Design review of a nanobody against Lysinibacillus YjcQ

The starting design is a 121-residue nanobody (VHH) directed at the YjcQ protein of Lysinibacillus, or possibly one domain of it.

Target sequence: MNKETIEKRKDLRMHLLIHLYEHYFKNKDKARYLRMKTEDIIADSETELAYKYLVDKGFVKNQSTSSITTLIITVDGIDFLESHILN

Starting binder: EVQLVESGGGLVQPGGSLRLSCAASGRTDSTLPNGWFRQAPGKGRELVASILVESGRTYYPDSVEGRFTISRDNAKRMVYLQMNSLRAEDTAVYYCAALAEEDDGVYSWYWGQGTQVTVSS

In silico complex, binder last:
Amino acid sequence: MNKETIEKRKDLRMHLLIHLYEHYFKNKDKARYLRMKTEDIIADSETELAYKYLVDKGFVKNQSTSSITTLIITVDGIDFLESHILN
Amino acid sequence: EVQLVESGGGLVQPGGSLRLSCAASGRTDSTLPNGWFRQAPGKGRELVASILVESGRTYYPDSVEGRFTISRDNAKRMVYLQMNSLRAEDTAVYYCAALAEEDDGVYSWYWGQGTQVTVSS
């Protein structure tokens, strides 16, 4: 495992968390949860691992069936992003 | 009902460049993320670029970082992939994708038909 791979995995986690942040605050008329087809998440192993990390870290909550995965950023995830952006 | 049409693929020598274009039509939400994926024979589908609408943040995996650039033109409903310093291992069918909401509130990646990129001397 080299430094570039570690940095790209961190970058992907950040990318996915920021997407959930944008979804949470943009969809005023809809549920703040993002409901996605599970196959779109598990088709790419790096994406699946990145979401799992975010859930295990407490930045994202999820509920998954074989067909649908529901994702939402948590307050801890929001605080993390906002402290990162402001600093 | 979301339709995506890729163009710009072709045959190019190692070290060359190509620019892929993606035209979106139908029920698309300009606030939704876009991506480019590729699939080589005998391999799984690989994300090669993603762009978020609000922040404009981009993501690229190690395999293409520094060589590929995704961009959007929301007014024209176009998404682009600039590919520089192409290598033989970049040979694949490239798919434009948009994350869009279906009628039941579930988001799914919608895909174009794909455009072939072949890097060969």
């Amino acid at each position: 495992m080299n430094k570039e791979t570690i940095e790209k995995r961190k970058d992907l986690r950040m990318h996915l968390l920021i997407h959930l942040y944008e979804h949470y605050f943009k969809n005023k008329d809809k549920a703040r949860y993002l409901r996605m087809k599970t196959e779109d998440i598990i088709a790419d192993s790096e994406t699946e691992l990145a979401y799992k990390y975010l859930v295990d870290k407490g930045f994202v909550k999820n509920q998954s069936t074989s067909s649908i995965t529901t994702l939402i950023i948590t307050v801890d995830g929001i605080d993390f992003l906002e402290s990162h952006i402001l600093n | 009902e979301v339709q995506l049409v890729e163009s710009g693929g072709g045959l190019v020598q190692p070290g060359g460049s190509l620019r892929l274009s993606c035209a979106a039509s139908g029920r698309t939400d300009s606030t939704l993320p876009n991506g480019w994926f590729r699939q080589a024979p005998g391999k799984g589908r690989e994300l090669v670029a993603s762009i978020l609408v609000e922040s404009g943040r981009t993501y690229y995996p190690d395999s293409v970082e520094g060589r590929f650039t995704i961009s959007r033109d929301n007014a024209k409903r176009m998404v682009y992939l600039q590919m520089n310093s192409l290598r033989a291992e970049d040979t694949a069918v490239y798919y434009c994708a948009a994350l869009a909401e279906e009628d039941d509130g579930v988001y799914s990646w919608y895909w174009g038909q794909g455009t072939q990129v072949t890097v060969s001397s």

Every structure and outcome here is a computed prediction, and none is a laboratory measurement. Residues are numbered sequentially along each chain, without an antibody numbering scheme.

The binder's CDR2 lies along a target helix, covering D11, L12, M14, H15, I18, H19 and E22 and reaching K26. Its framework residues Y60, D62 and E65 meet target K8, while P33 in CDR1 touches target H19. In CDR3, Y107 forms backbone hydrogen bonds with R35 and K37 of a target strand, and S108 and W109 reach target D40.

Each variant carries replacements in the binder and is compared with the template, the best design up to that point.

1. Y59P replaces a CDR2 tyrosine that rests against target D11, L12 and H15. The variant is predicted to engage the target far less strongly than the template. The model finds no reliable placement for it. Proline removes both the aromatic surface and a backbone NH, and may distort the neighbouring Y60, whose backbone bonds to target K8.

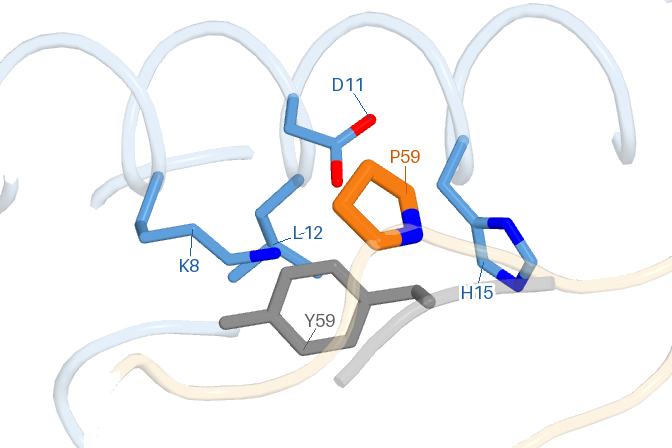
Y59P laid onto the earlier design's pose near target K8, D11, L12 and H15, with the old side chain gray, the new one orange and target residues blue. The close-ups each come from a single predicted structure, whose polar contacts are dashed; a bond that most other predictions lack is treated as absent in the text.

2. R57Y replaces a CDR2 arginine that forms a salt bridge with target D11, hydrogen-bonds to H15 and the D11 backbone, and lies across M14, H15 and I18. With it in place, the binder is expected to bind worse. Tyrosine keeps only the packing against H15 and I18, and binder E54 stops packing against target K26. The likely cost is the lost charge pairing and hydrogen bonding.

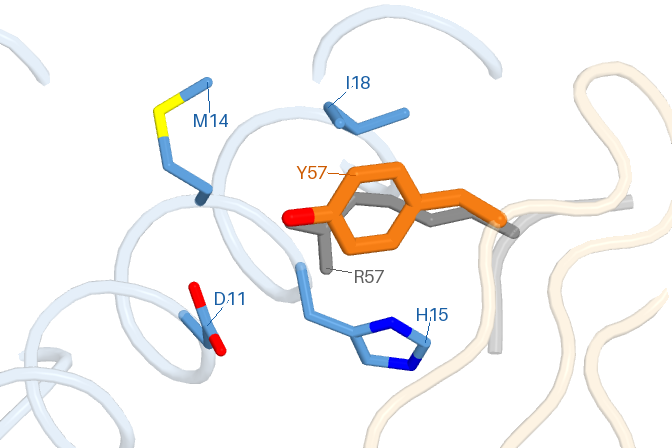
R57Y beside target D11, M14, H15 and I18.

3. T31I+S108G changes a CDR1 threonine with no consistent target contact and a CDR3 serine that touches target K37 and hydrogen-bonds to D40. Judged against the template, the pair improves predicted binding and is carried forward. I31 still has no consistent contact, and G108 only grazes K37 and D40. Binder Y59, D62 and L99 pick up target K8, T5 and M36 respectively, while binder L52 loses E22. Glycine may let the loop settle differently, but neither replacement is tested alone.

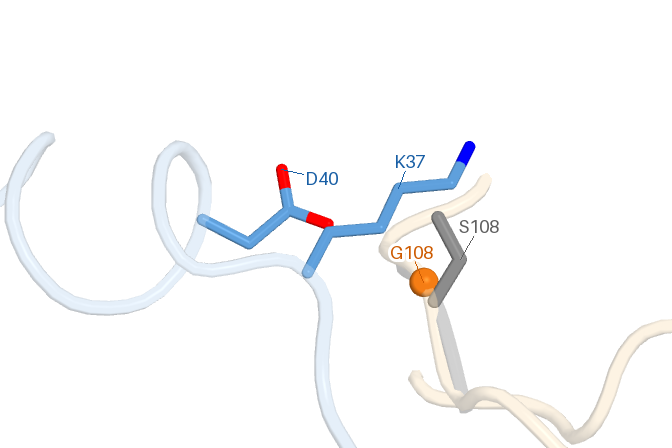
S108G beside target K37 and D40.

4. L52V shortens a CDR2 leucine seated among target H15, I18 and H19. This variant is modelled as a much weaker binder than the template. No dependable pose emerges. Valine is also hydrophobic, but it is shorter and branches nearer the backbone, so the site probably needs leucine's particular reach and shape.

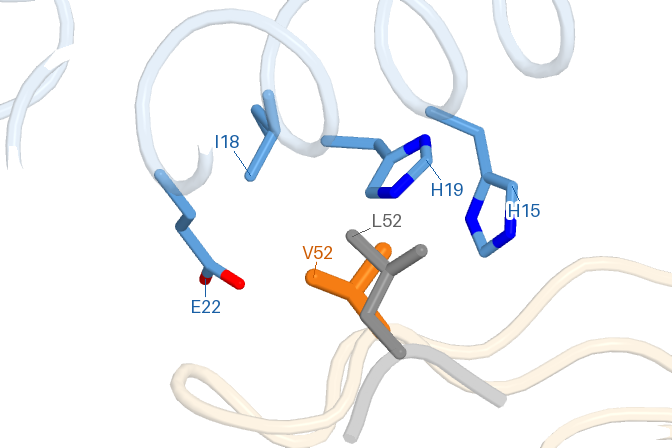
L52V beside target H15, I18, H19 and E22.

5. Y59L replaces the tyrosine that now touches target K8, D11, L12 and H15. Following this change, the target is predicted to be bound worse. Leucine keeps all but K8. Binder E54 loses its salt bridge to target K26 and binder D62 leaves T5, although binder L52 and R57 regain E22 and the D11 backbone respectively. Together with Y59P, this suggests that the broad tyrosine ring helps seat the binder on the helix.

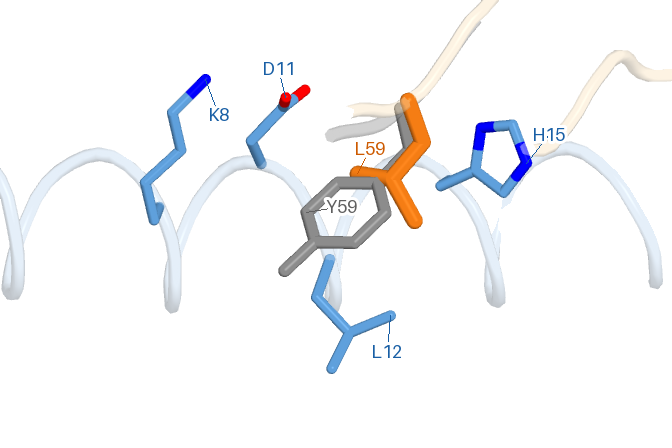
Y59L beside target K8, D11, L12 and H15.

6. L99Y+V106I enlarges two CDR3 residues: L99 touches target M36, and V106 touches R35, M36, K37 and I68. The pair disfavors binding in the prediction. Y99 adds target H19 and binder L52 regains E22, but I106 loses K37. Binder W109 also loses its backbone bond to target D40, and binder D62 leaves T5. Extra bulk may shift the loop, though either replacement could be responsible.

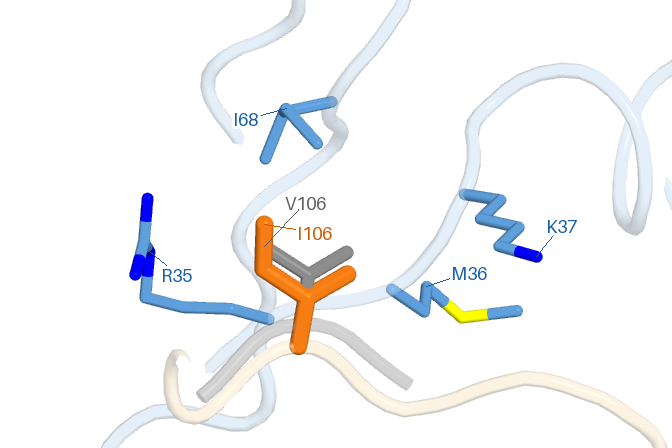
V106I beside target R35, M36, K37 and I68.

7. L52Y+L99Y puts tyrosines in place of the leucine against target H15, I18 and H19 and the leucine against M36. The variant is predicted to engage the target far less strongly. It cannot be placed with confidence. Since variant 6 holds a pose with L99Y, suspicion falls on Y52, whose ring may not fit the space that leucine fills.

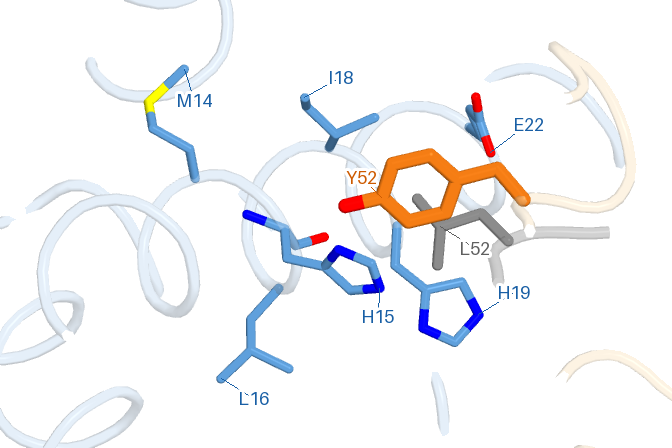
L52Y beside target M14, H15, L16, I18, H19 and E22.

8. E102Y replaces a CDR3 glutamate that forms a salt bridge with target K37. With it in place, the binder is expected to bind better, and this becomes the template. Y102 lies against K37, which binder V106 no longer touches. An aromatic ring can cover a lysine's hydrocarbon chain, which may be worth more here than an exposed charge pair competing with water.

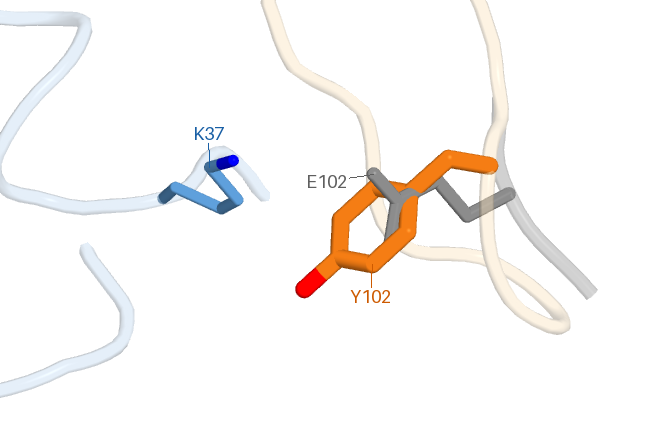
E102Y beside target K37.

9. L99V+G105Q changes the CDR3 leucine against target M36 and a glycine that only brushes target R35. Judged against the template, the pair diminishes predicted binding. V99 keeps M36 and Q105 adds no real contact, while binder V106 loses target I68. Either the shorter side chain or the loss of glycine's flexibility could alter the loop.

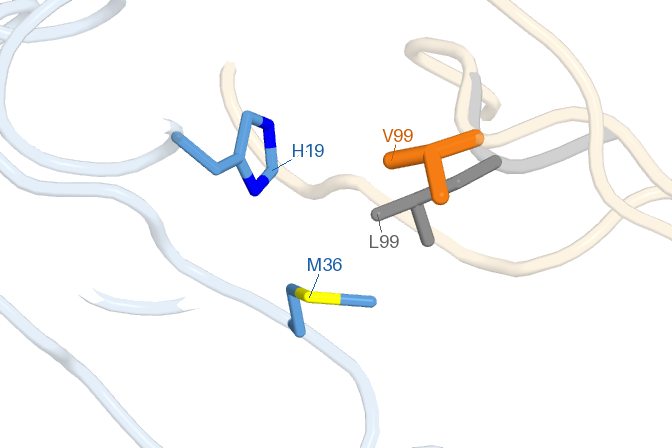
L99V beside target H19 and M36.

10. D104Y replaces a CDR3 aspartate that by now has only marginal contact with target R35. This variant is modelled as a weaker binder. Tyrosine is just as marginal, and the only contact change is binder L52 regaining target E22. The contacts do not explain the decline.

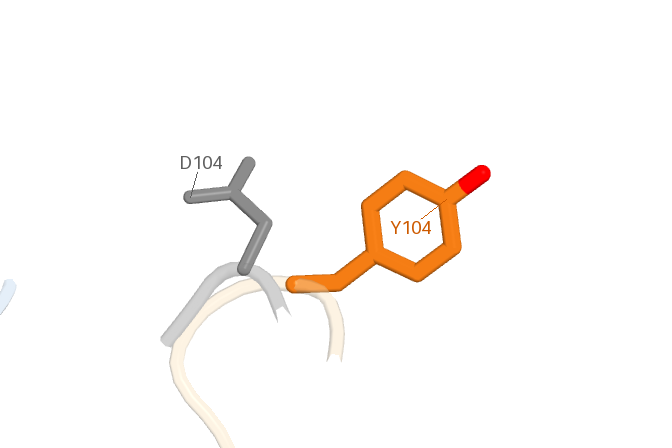
D104Y, with no target residue close enough to be drawn.

11. I51V+R57L changes a CDR2 isoleucine that skims target H15 and the arginine that pairs with D11, bonds to H15 and covers M14 and I18. Following these changes, the target is predicted to be bound far worse. V51 still skims H15, L57 only brushes H15 and I18, and binder L99 loses target M36. Given R57Y, losing the long, charged arginine is the likelier cause, although I51V may contribute.

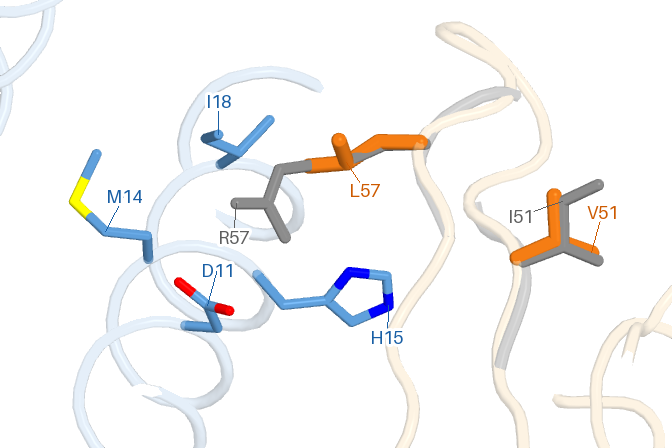
R57L and I51V, shown with target D11, M14, H15 and I18.

12. D104H replaces the same CDR3 aspartate at the fringe of target R35. It has a roughly neutral influence on predicted binding, and the template stays. Histidine makes no firmer contact. The negative charge therefore seems dispensable, so its loss is unlikely to be the whole explanation for D104Y.

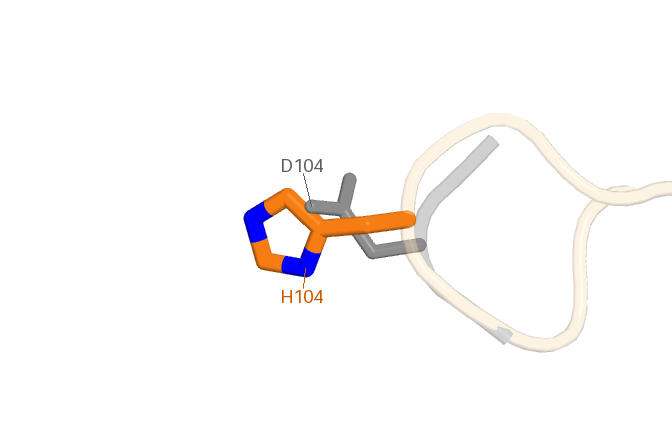
D104H, with no target residue close enough to be drawn.

13. L52Q+L99S makes polar both the leucine against target H15, I18 and H19 and the leucine against M36. The variant is predicted to engage the target far less strongly. No reliable pose is found. Burying polar groups at these sites is probably costly. The two effects cannot be separated, but every variant that changes L52 loses its pose.

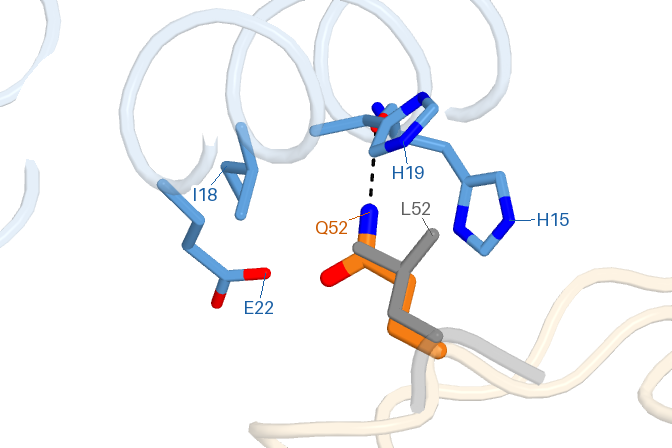
L52Q beside target H15, I18, H19 and E22.

14. P33I replaces a CDR1 proline that touched target H19 at the start but has no consistent contact in the template. With it in place, the binder is expected to bind better, and the replacement is kept. I33 rests against H19 and binder framework residue F37 gains target A43, while binder L99 loses M36. Isoleucine probably extends the hydrophobic cover that binder L52 gives H19.

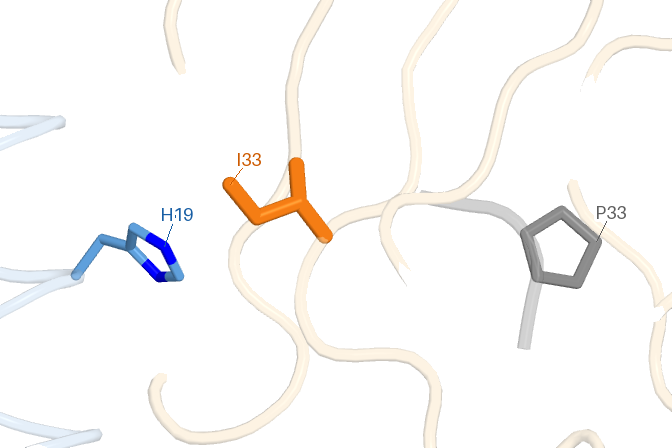
P33I beside target H19, with the old binder laid onto the new pose.

15. Y102W enlarges the CDR3 ring lying against target K37. Judged against the template, it leaves predicted binding about unchanged and is not adopted. Tryptophan also lies against K37, and binder D104 regains a backbone hydrogen bond to target R35. An aromatic face seems sufficient, with no evident benefit from a larger one.

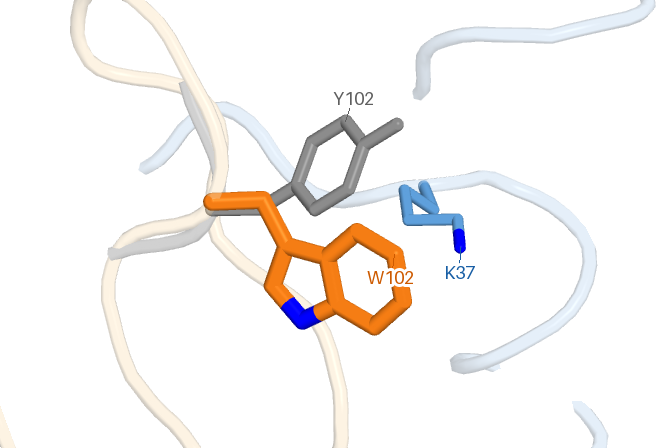
Y102W beside target K37.

16. S55N replaces a CDR2 serine that hydrogen-bonds to target E22. This variant is modelled as about equally effective, and the template stays. Asparagine keeps the hydrogen bond and adds some packing against E22. Either small polar side chain appears to satisfy the carboxylate.

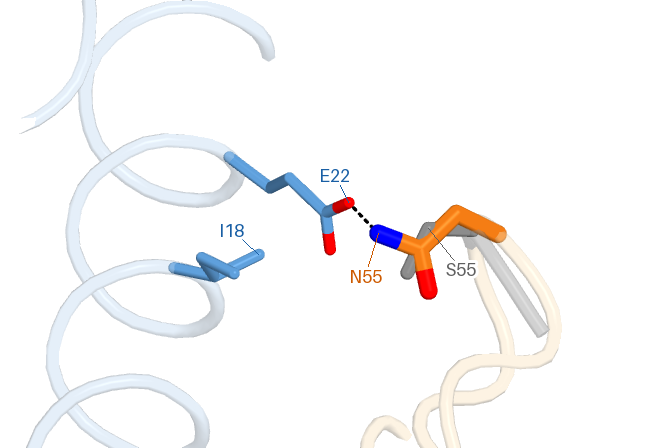
S55N beside target I18 and E22.

The best design is that of variant 14, carrying T31I+P33I+E102Y+S108G. It is predicted to bind far better than the start, and its interface is modelled with confidence.

Final binder: EVQLVESGGGLVQPGGSLRLSCAASGRTDSILINGWFRQAPGKGRELVASILVESGRTYYPDSVEGRFTISRDNAKRMVYLQMNSLRAEDTAVYYCAALAEYDDGVYGWYWGQGTQVTVSS

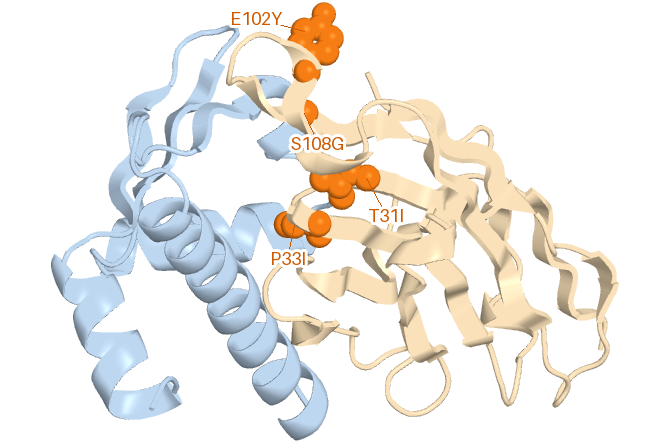
The whole final complex, with the target pale blue, the binder pale orange and the side chains that differ from the start as orange spheres.

The predictions favor a binder whose CDR2 closely fits the target helix. That means leucine at binder position 52 against target H15, I18 and H19, arginine at 57 pairing with D11, and tyrosine at 59 spanning K8 to H15. Isoleucine at binder position 33 suits target H19, and serine or asparagine at 55 serves E22. The binder's acidic E54 and E65 pair with target K26 and K8, though neither is varied.

Along the target strand, the predictions favor an aromatic residue at binder position 102 against K37. The best design also keeps binder V106 against target R35, M36 and I68, the backbone pairing of Y107, and W109 at target D40. I31 and G108 are supported only as a pair.

The changes to avoid, on these predictions, are reshaping binder L52, giving up R57, and putting proline or leucine at 59. Tyrosine at 104 is also disfavored, and changes at 99 warrant caution, although they are only seen alongside other replacements.